# Mutating a nanobody against N-acylglucosamine-6-phosphate 2-epimerase

The starting design is a 121-residue nanobody resting on a mostly helical patch of N-acylglucosamine-6-phosphate 2-epimerase from Bacillales. All structures and binding outcomes here are computed predictions, not assay results.

Target sequence: METTLNKMLLCEKMSIIASLPENRIDLAQAAIDAGVDGLKFHINVSHRASGNEFKDVAYYLEMFGEVRRKFSGPIGLVIGDEIEKVLGTNTKQLKELGFNYYSLYAKDIGSKMLLQNDLERTVAVNDKFCIEKVRMIESFNIQAVELSIVKKEDYGSPLNFEDLITYKSYRDNTKLPLIVPSQKNLVPDDMVILQEIGINAVMLGAVTIGSTVESIFEKISRFTKK

Starting nanobody: QVQLVESGGGLVQAGGSLRLSCAASGFTIIDYHTHWYRQAPGKEREWVAAIVANTDRTHYADSVKGRFTISRDNAKNTVYLQMNSLKPEDTAVYYCNVYILVGGNNVADYWGQGTQVTVSS

The predicted pose of the binder on its target:
Amino acid sequence: METTLNKMLLCEKMSIIASLPENRIDLAQAAIDAGVDGLKFHINVSHRASGNEFKDVAYYLEMFGEVRRKFSGPIGLVIGDEIEKVLGTNTKQLKELGFNYYSLYAKDIGSKMLLQNDLERTVAVNDKFCIEKVRMIESFNIQAVELSIVKKEDYGSPLNFEDLITYKSYRDNTKLPLIVPSQKNLVPDDMVILQEIGINAVMLGAVTIGSTVESIFEKISRFTKK
Amino acid sequence: QVQLVESGGGLVQAGGSLRLSCAASGFTIIDYHTHWYRQAPGKEREWVAAIVANTDRTHYADSVKGRFTISRDNAKNTVYLQMNSLKPEDTAVYYCNVYILVGGNNVADYWGQGTQVTVSS
């Protein structure tokens, strides 16, 4: 029986989630071998700057099935990059395929989706999100907030004190678990201060772990210390 | 007491082969990932290869794929790096490394002292 997102995030130890830049078994195997606590994949997303395109779930059924069989931790899914792509998603089907939660920006979660509880869910907030509203998320069945609050021009730069103050402000404005995505180029030493300010997980994406089997295994191993 | 000791380095001509050993004591090597790193003069330490704990799965840097093979002998508590088709660019001090849980929730990284590999043209 796999661990739920909620169970993982409530552990005292800060969790490490790999957000994979492509839906490929070799990349997933590298992250699993490196000892991640969770995995996150993408469907129906188009990353124009990177050229990556994520198709609908039907294109990846065999690969997702194999990953579920190999991995006992929570598996998350970004199900679209705009509300029109997300409306009508069959969350029961996604649960049956082995996903534990979906992840979307607040603006992309349709109101009807909040009535469907087959999956856990995270909400991503961006740099324009009004921080005093984060507490309102607690009134809904949302398991964590993803702090995607770094401006795009600052992607890949080192984690700095301004970032830490912003993450701490979110910590102080909600009791929900907080996930920090690697929009900044995170290094293993950053884990100490992120844990001290109350971050529950980091989500390592291509900015930090790259896009190759080699880089994903090697860089995640530095964070998991495995 | 945890210890890693590398051996097997030396001077070899380009195209030649060497086998490095990383002998472990104070812990059981199969229970942990074992990594090989190398460091050439004036360069940052670079990851080379790993063998995954409790499995035979291996991972390699692109620069060494097809030429280097990492393996483990559990009876000798030793990890090997077989290096074939050596190039001058492989000249470096080679280190083995493991991360070990060492008291409650503390994880320490252990490194050997390194073994020099010099590849002449």

Numbering is sequential along each chain, and residues are the nanobody's unless assigned to the target. His35, Trp47, Ala50 and His59 surround target Phe217. His33 of CDR1 joins Val52, Arg57 and His59 of CDR2 around target Asp33, while Tyr99 and Val107 of CDR3 meet target Lys225. Each round mutates the parent, the best design so far.

## Round 1: V52I/Y99E

Val52 touches target Asp33, and Tyr99 lies against target Lys225 and Lys226. Is V52I/Y99E an upgrade for binding?

No, it is a large predicted downgrade, with no reliable pose. Glutamate complements lysine's charge but may be a poor substitute for a broad ring.

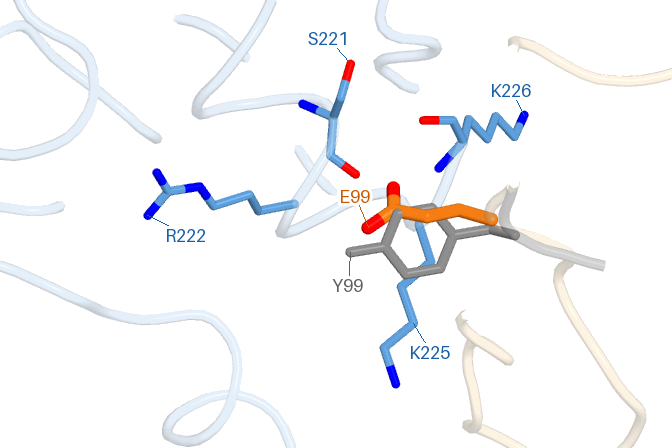
Y99E on the parent's pose near target Lys225 and Lys226, with the old side chain gray, the new orange and target residues blue. Only one of the repeated predictions is pictured each time, with dashes for its possible hydrogen bonds; the text goes by what most predictions agree on, which may be fewer bonds.

## Round 2: H33Y/H59R

Both histidines hydrogen-bond to target Asp33. His33 also touches target Lys226, and His59 target Ala30 and Phe217. Is H33Y/H59R a stronger or weaker binder than the parent?

Much weaker, by prediction. No clear pose emerges, perhaps because the larger side chains crowd the site.

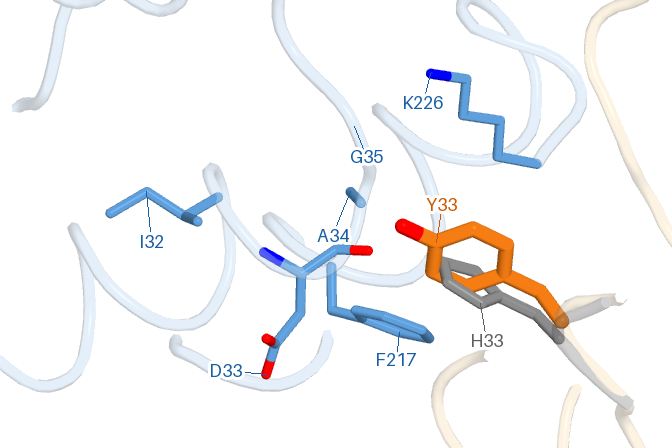
H33Y on the parent's pose near target Asp33 and Lys226.

## Round 3: R57G/H59T

Arg57 touches target Gln29 and forms a salt bridge with target Asp33, His59's hydrogen-bond partner. Could R57G/H59T weaken the interaction?

Yes, it likely weakens it greatly, leaving the pose uncertain. Glycine cannot form the bridge, and threonine may be too short to replace histidine.

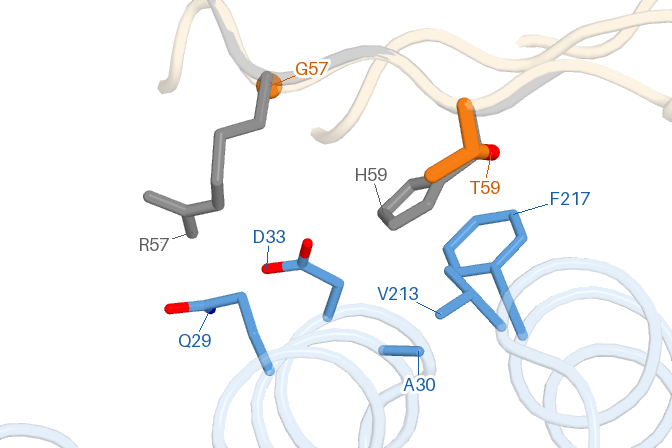
R57G/H59T on the parent's pose near target Gln29, Asp33 and Phe217.

## Round 4: V52Y/Y99R

Val52 borders target Asp33, and Tyr99 target Lys225 and Lys226. Is V52Y/Y99R worth pursuing?

No, it is predicted to bind far worse and cannot be placed reliably. Tyrosine may overfill position 52, and arginine may repel the target's lysines.

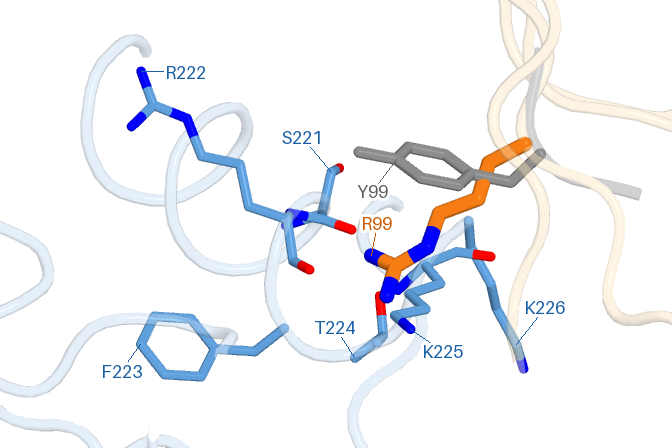
Y99R on the parent's pose near target Lys225 and Lys226.

## Round 5: A50V/V52I

Ala50 rests on target Phe217, and Val52 on target Asp33. True or false: A50V/V52I and the parent bind about equally?

False; modelled binding is far worse, with no settled pose. Both mutations add only a little bulk, suggesting that space here is tight.

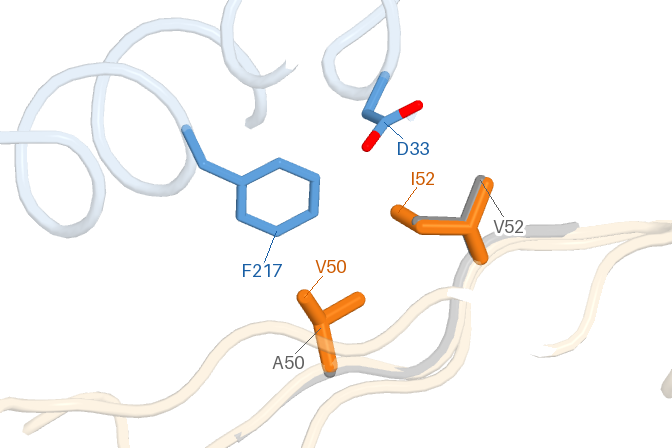
A50V/V52I on the parent's pose near target Asp33 and Phe217.

## Round 6: H33A/R57A

His33 hydrogen-bonds to the backbone of target Asp33, while Arg57 pairs with its charge. Is H33A/R57A an upgrade?

No, it is a steep computed downgrade, without a dependable pose. Alanine's methyl group can make neither interaction, which plausibly explains the loss.

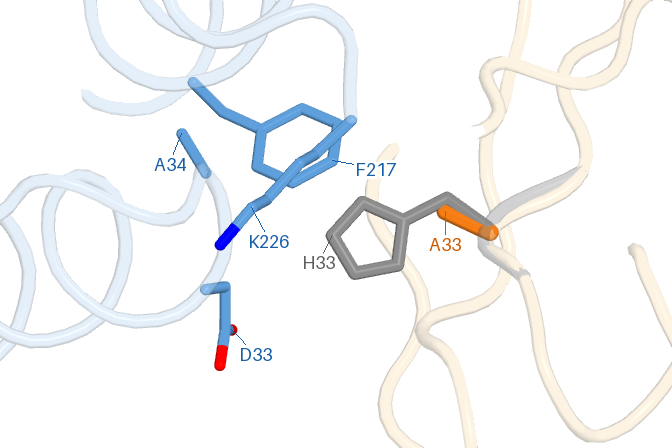
H33A on the parent's pose near target Asp33 and Lys226.

## Round 7: R57H/V107T

Arg57 contacts target Gln29 and Asp33, and Val107 target Lys225. Is R57H/V107T stronger or weaker than the parent?

Stronger, in the prediction, so it replaces the starting design as parent. His57 hydrogen-bonds to target Asp33, Thr107 stays against target Lys225, and Val52 gains contact with target Phe217. That extra packing may help, though neither mutation can be credited alone.

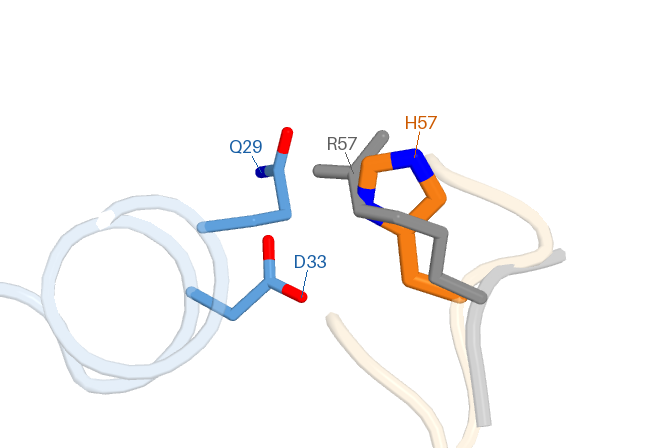
R57H beside target Gln29 and Asp33.

## Round 8: H57N/T107W

His57 hydrogen-bonds to target Asp33, and Thr107 touches target Lys225. Could H57N/T107W weaken the interaction?

Yes, it likely weakens it sharply. Both replacements keep those contacts, which therefore do not explain the drop. Elsewhere, Tyr99 loses target Lys226 and Asn105 loses target Lys13, so bulky tryptophan may disturb CDR3.

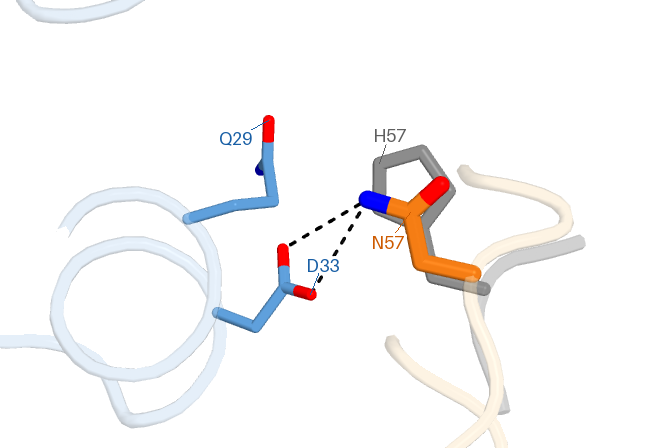
H57N beside target Gln29 and Asp33.

## Round 9: A50M/Y99N

Ala50 meets target Phe217, and Tyr99 target Lys225 and Lys226. Is A50M/Y99N worth pursuing?

No, expected binding is far worse, and no convincing pose appears. Methionine may not fit alanine's space, while asparagine offers less packing surface than tyrosine.

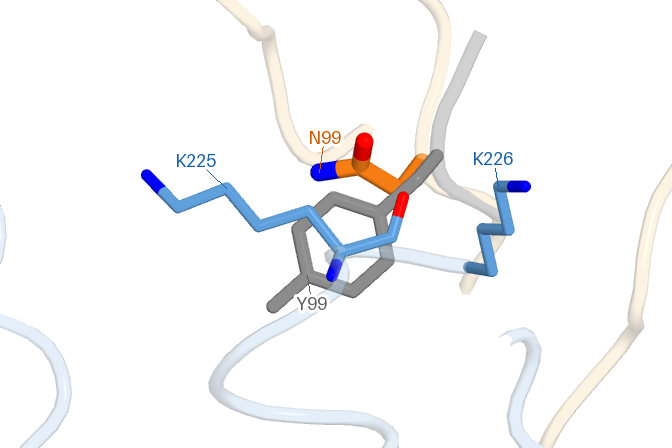
Y99N on the parent's pose near target Lys225 and Lys226.

## Round 10: Y99D/N105Q

Tyr99 lies along target Lys225 and Lys226, and Asn105 touches target Lys13. True or false: Y99D/N105Q binds about as well as the parent?

False; it is predicted to bind far worse. Asp99 forms a salt bridge and Tyr37 a hydrogen bond with target Lys225, but Gln105 has no steady partner. The pose shifts, breaking contacts from His33 and His35 to target Lys226 and from Val52 to target Phe217. The new bonds apparently cannot compensate.

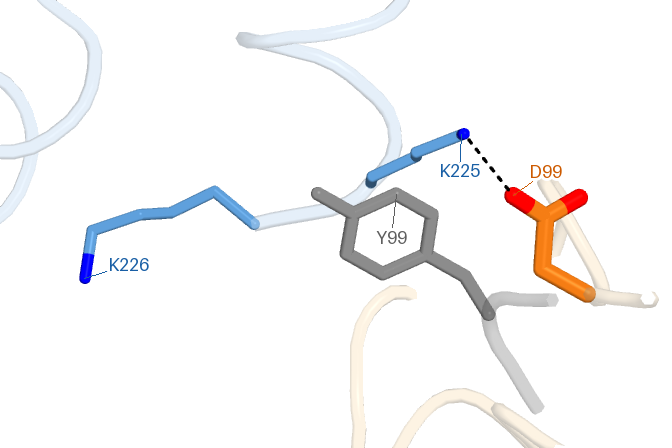
Y99D beside target Lys225 and Lys226.

## Round 11: H57R/H59Y

Both histidines hydrogen-bond to target Asp33, and His59 also touches target Ala30 and Phe217. Is H57R/H59Y an upgrade?

Yes, it is a predicted upgrade and becomes the parent. Arg57 restores the salt bridge, while Tyr59 keeps histidine's contacts and adds target Val213 and Glu214. His33 also reaches target Phe217. Tyrosine's longer side chain probably spans the two target helices better.

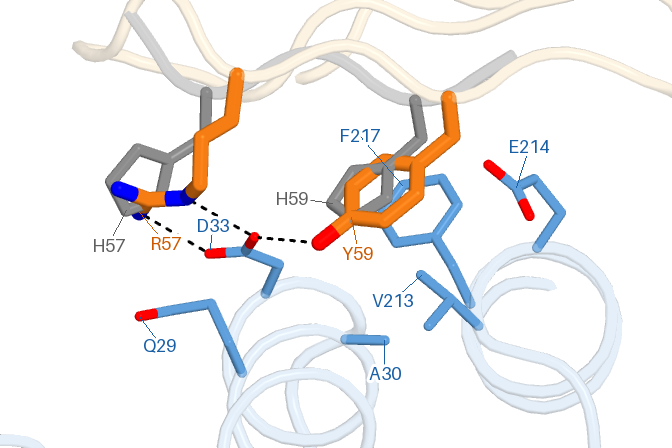
H57R/H59Y near target Asp33, Val213, Glu214 and Phe217.

## Round 12: I100K/N105Y

In CDR3, Ile100 has no steady partner and Asn105 touches target Lys13. Is I100K/N105Y stronger or weaker than the parent?

Stronger, as modelled, and both mutations carry forward. Tyr105 lies against target Lys13 and hydrogen-bonds to its backbone, while Lys100 makes no lasting contact. Tyr37 and Asn97 gain hydrogen bonds to target Lys225, and Leu101 meets target Thr224, although His33 loses its contacts. A better-seated CDR3 may outweigh that loss.

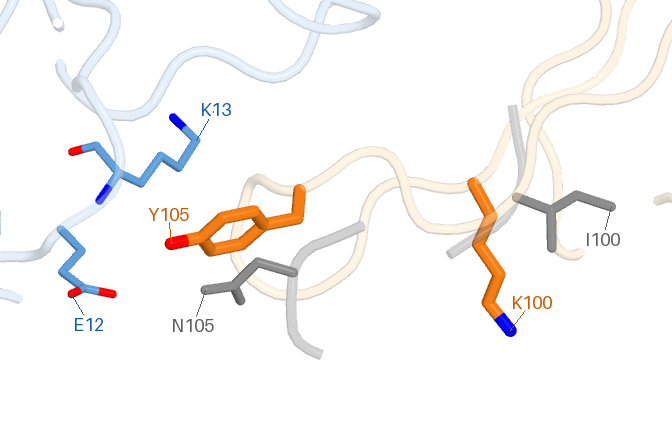
I100K/N105Y near target Glu12 and Lys13, with the previous binder laid onto the new pose.

## Round 13: Y59H/Y105N

Tyr59 spans target Ala30, Asp33, Val213, Glu214 and Phe217, and Tyr105 holds target Lys13. Could Y59H/Y105N weaken the interaction?

Yes, it likely does. His59 adds a hydrogen bond to target Glu214 but loses packing against target Asp33 and Val213, and Asn105 lacks the backbone hydrogen bond. Tyrosine's reach seems useful at one or both positions.

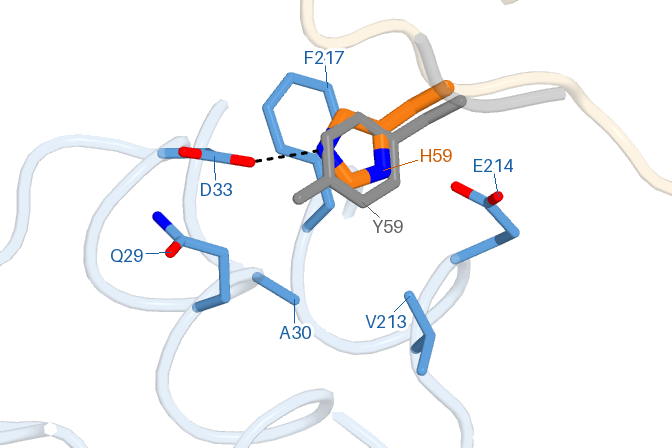
Y59H near target Asp33, Val213 and Glu214.

## Round 14: Y59W/L101M

Tyr59 hydrogen-bonds to target Asp33 while bridging the helices, and Leu101 touches target Thr224. Is Y59W/L101M worth pursuing?

No, computed binding is far worse, with no trustworthy pose. Tryptophan lacks the hydroxyl and may be too wide, though methionine could also contribute.

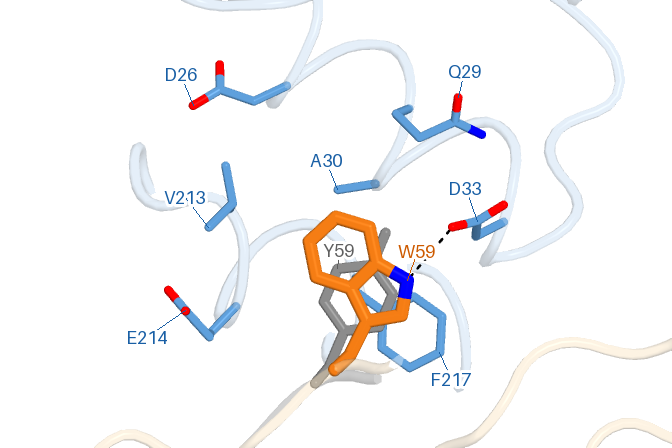
Y59W near target Ala30, Asp33 and Phe217.

## Round 15: Y99Q/G104W

Tyr99 rests against target Lys225, while Gly104 only grazes target Lys13 and Asp37. True or false: Y99Q/G104W and the parent bind about equally?

False; predicted binding falls sharply. Gln99 still touches target Lys225 and hydrogen-bonds to the backbone of target Ser221, but Trp104 finds no steady partner. Tyr105 loses its hydrogen bond, and Asn106 its packing against target Lys225. Losing glycine's flexibility or tyrosine's ring may unsettle CDR3.

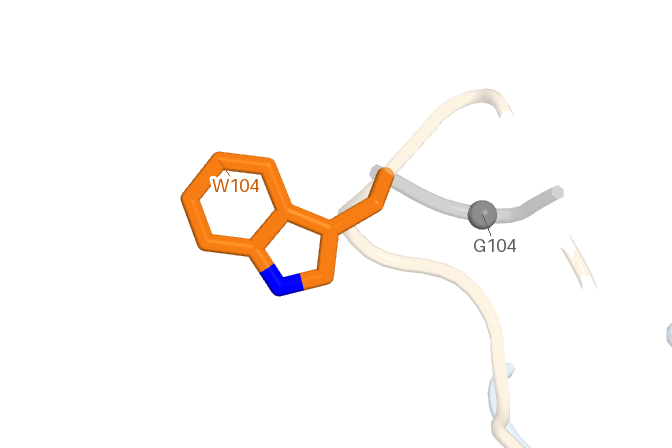
G104W with the parent laid onto the new pose and no target residue close enough to draw.

## Round 16: Y105D/D109F

Tyr105 grips target Lys13, while Asp109 just brushes target Lys225. Is Y105D/D109F an upgrade?

No, it is a predicted downgrade. Asp105 makes no steady contact despite its negative charge. Phe109 meets target Lys225, but Asn106 loses its hold on that residue. The losses probably outweigh the added packing.

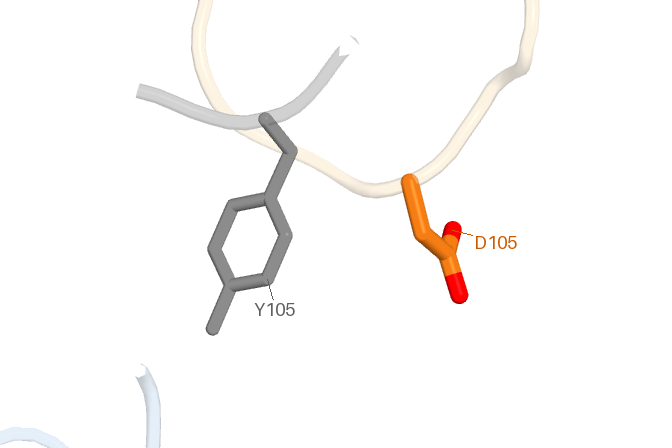
Y105D with the parent laid onto the new pose and no target residue close enough to draw.

## The design carrying H59Y/I100K/N105Y/V107T

The best design comes from round 12. Its interface is modelled with confidence, and it is predicted to bind far better than the start.

Final nanobody: QVQLVESGGGLVQAGGSLRLSCAASGFTIIDYHTHWYRQAPGKEREWVAAIVANTDRTYYADSVKGRFTISRDNAKNTVYLQMNSLKPEDTAVYYCNVYKLVGGYNTADYWGQGTQVTVSS

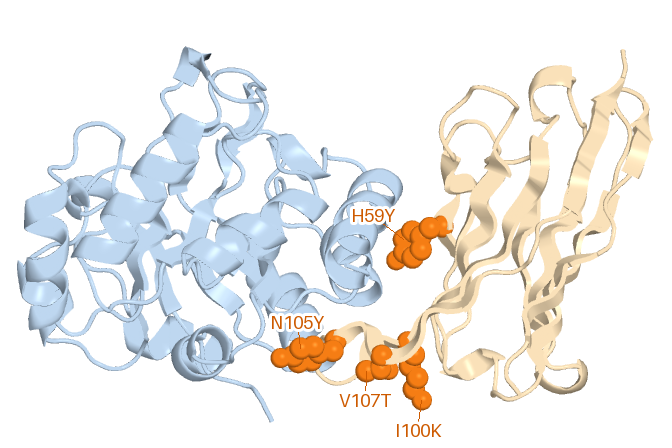
The final complex, with the target pale blue, the nanobody pale orange and side chains that differ from the start as orange spheres.

## What this target wants

Because mutations come in pairs, preferences at single positions are inferences. Around target Phe217 and Asp33, the predictions favor His35 and Trp47 for packing, small side chains at 50 and 52, arginine or histidine at 57, and a tyrosine at 59 that both packs and hydrogen-bonds. Framework Lys65 adds a salt bridge to target Glu214.

At target Lys13 and Lys225, they favor rings and neutral hydrogen-bonding groups: Tyr105 for the former, and Tyr99, Tyr37, Asn97 and Asn106 for the latter, with Leu101 against neighboring target Thr224.

They argue against extra bulk at 50 and 52, stripping away the partners of target Asp33, tryptophan at 59, 104 or 107, and trading Tyr99 or Tyr105 for an acidic residue merely because a target lysine is near.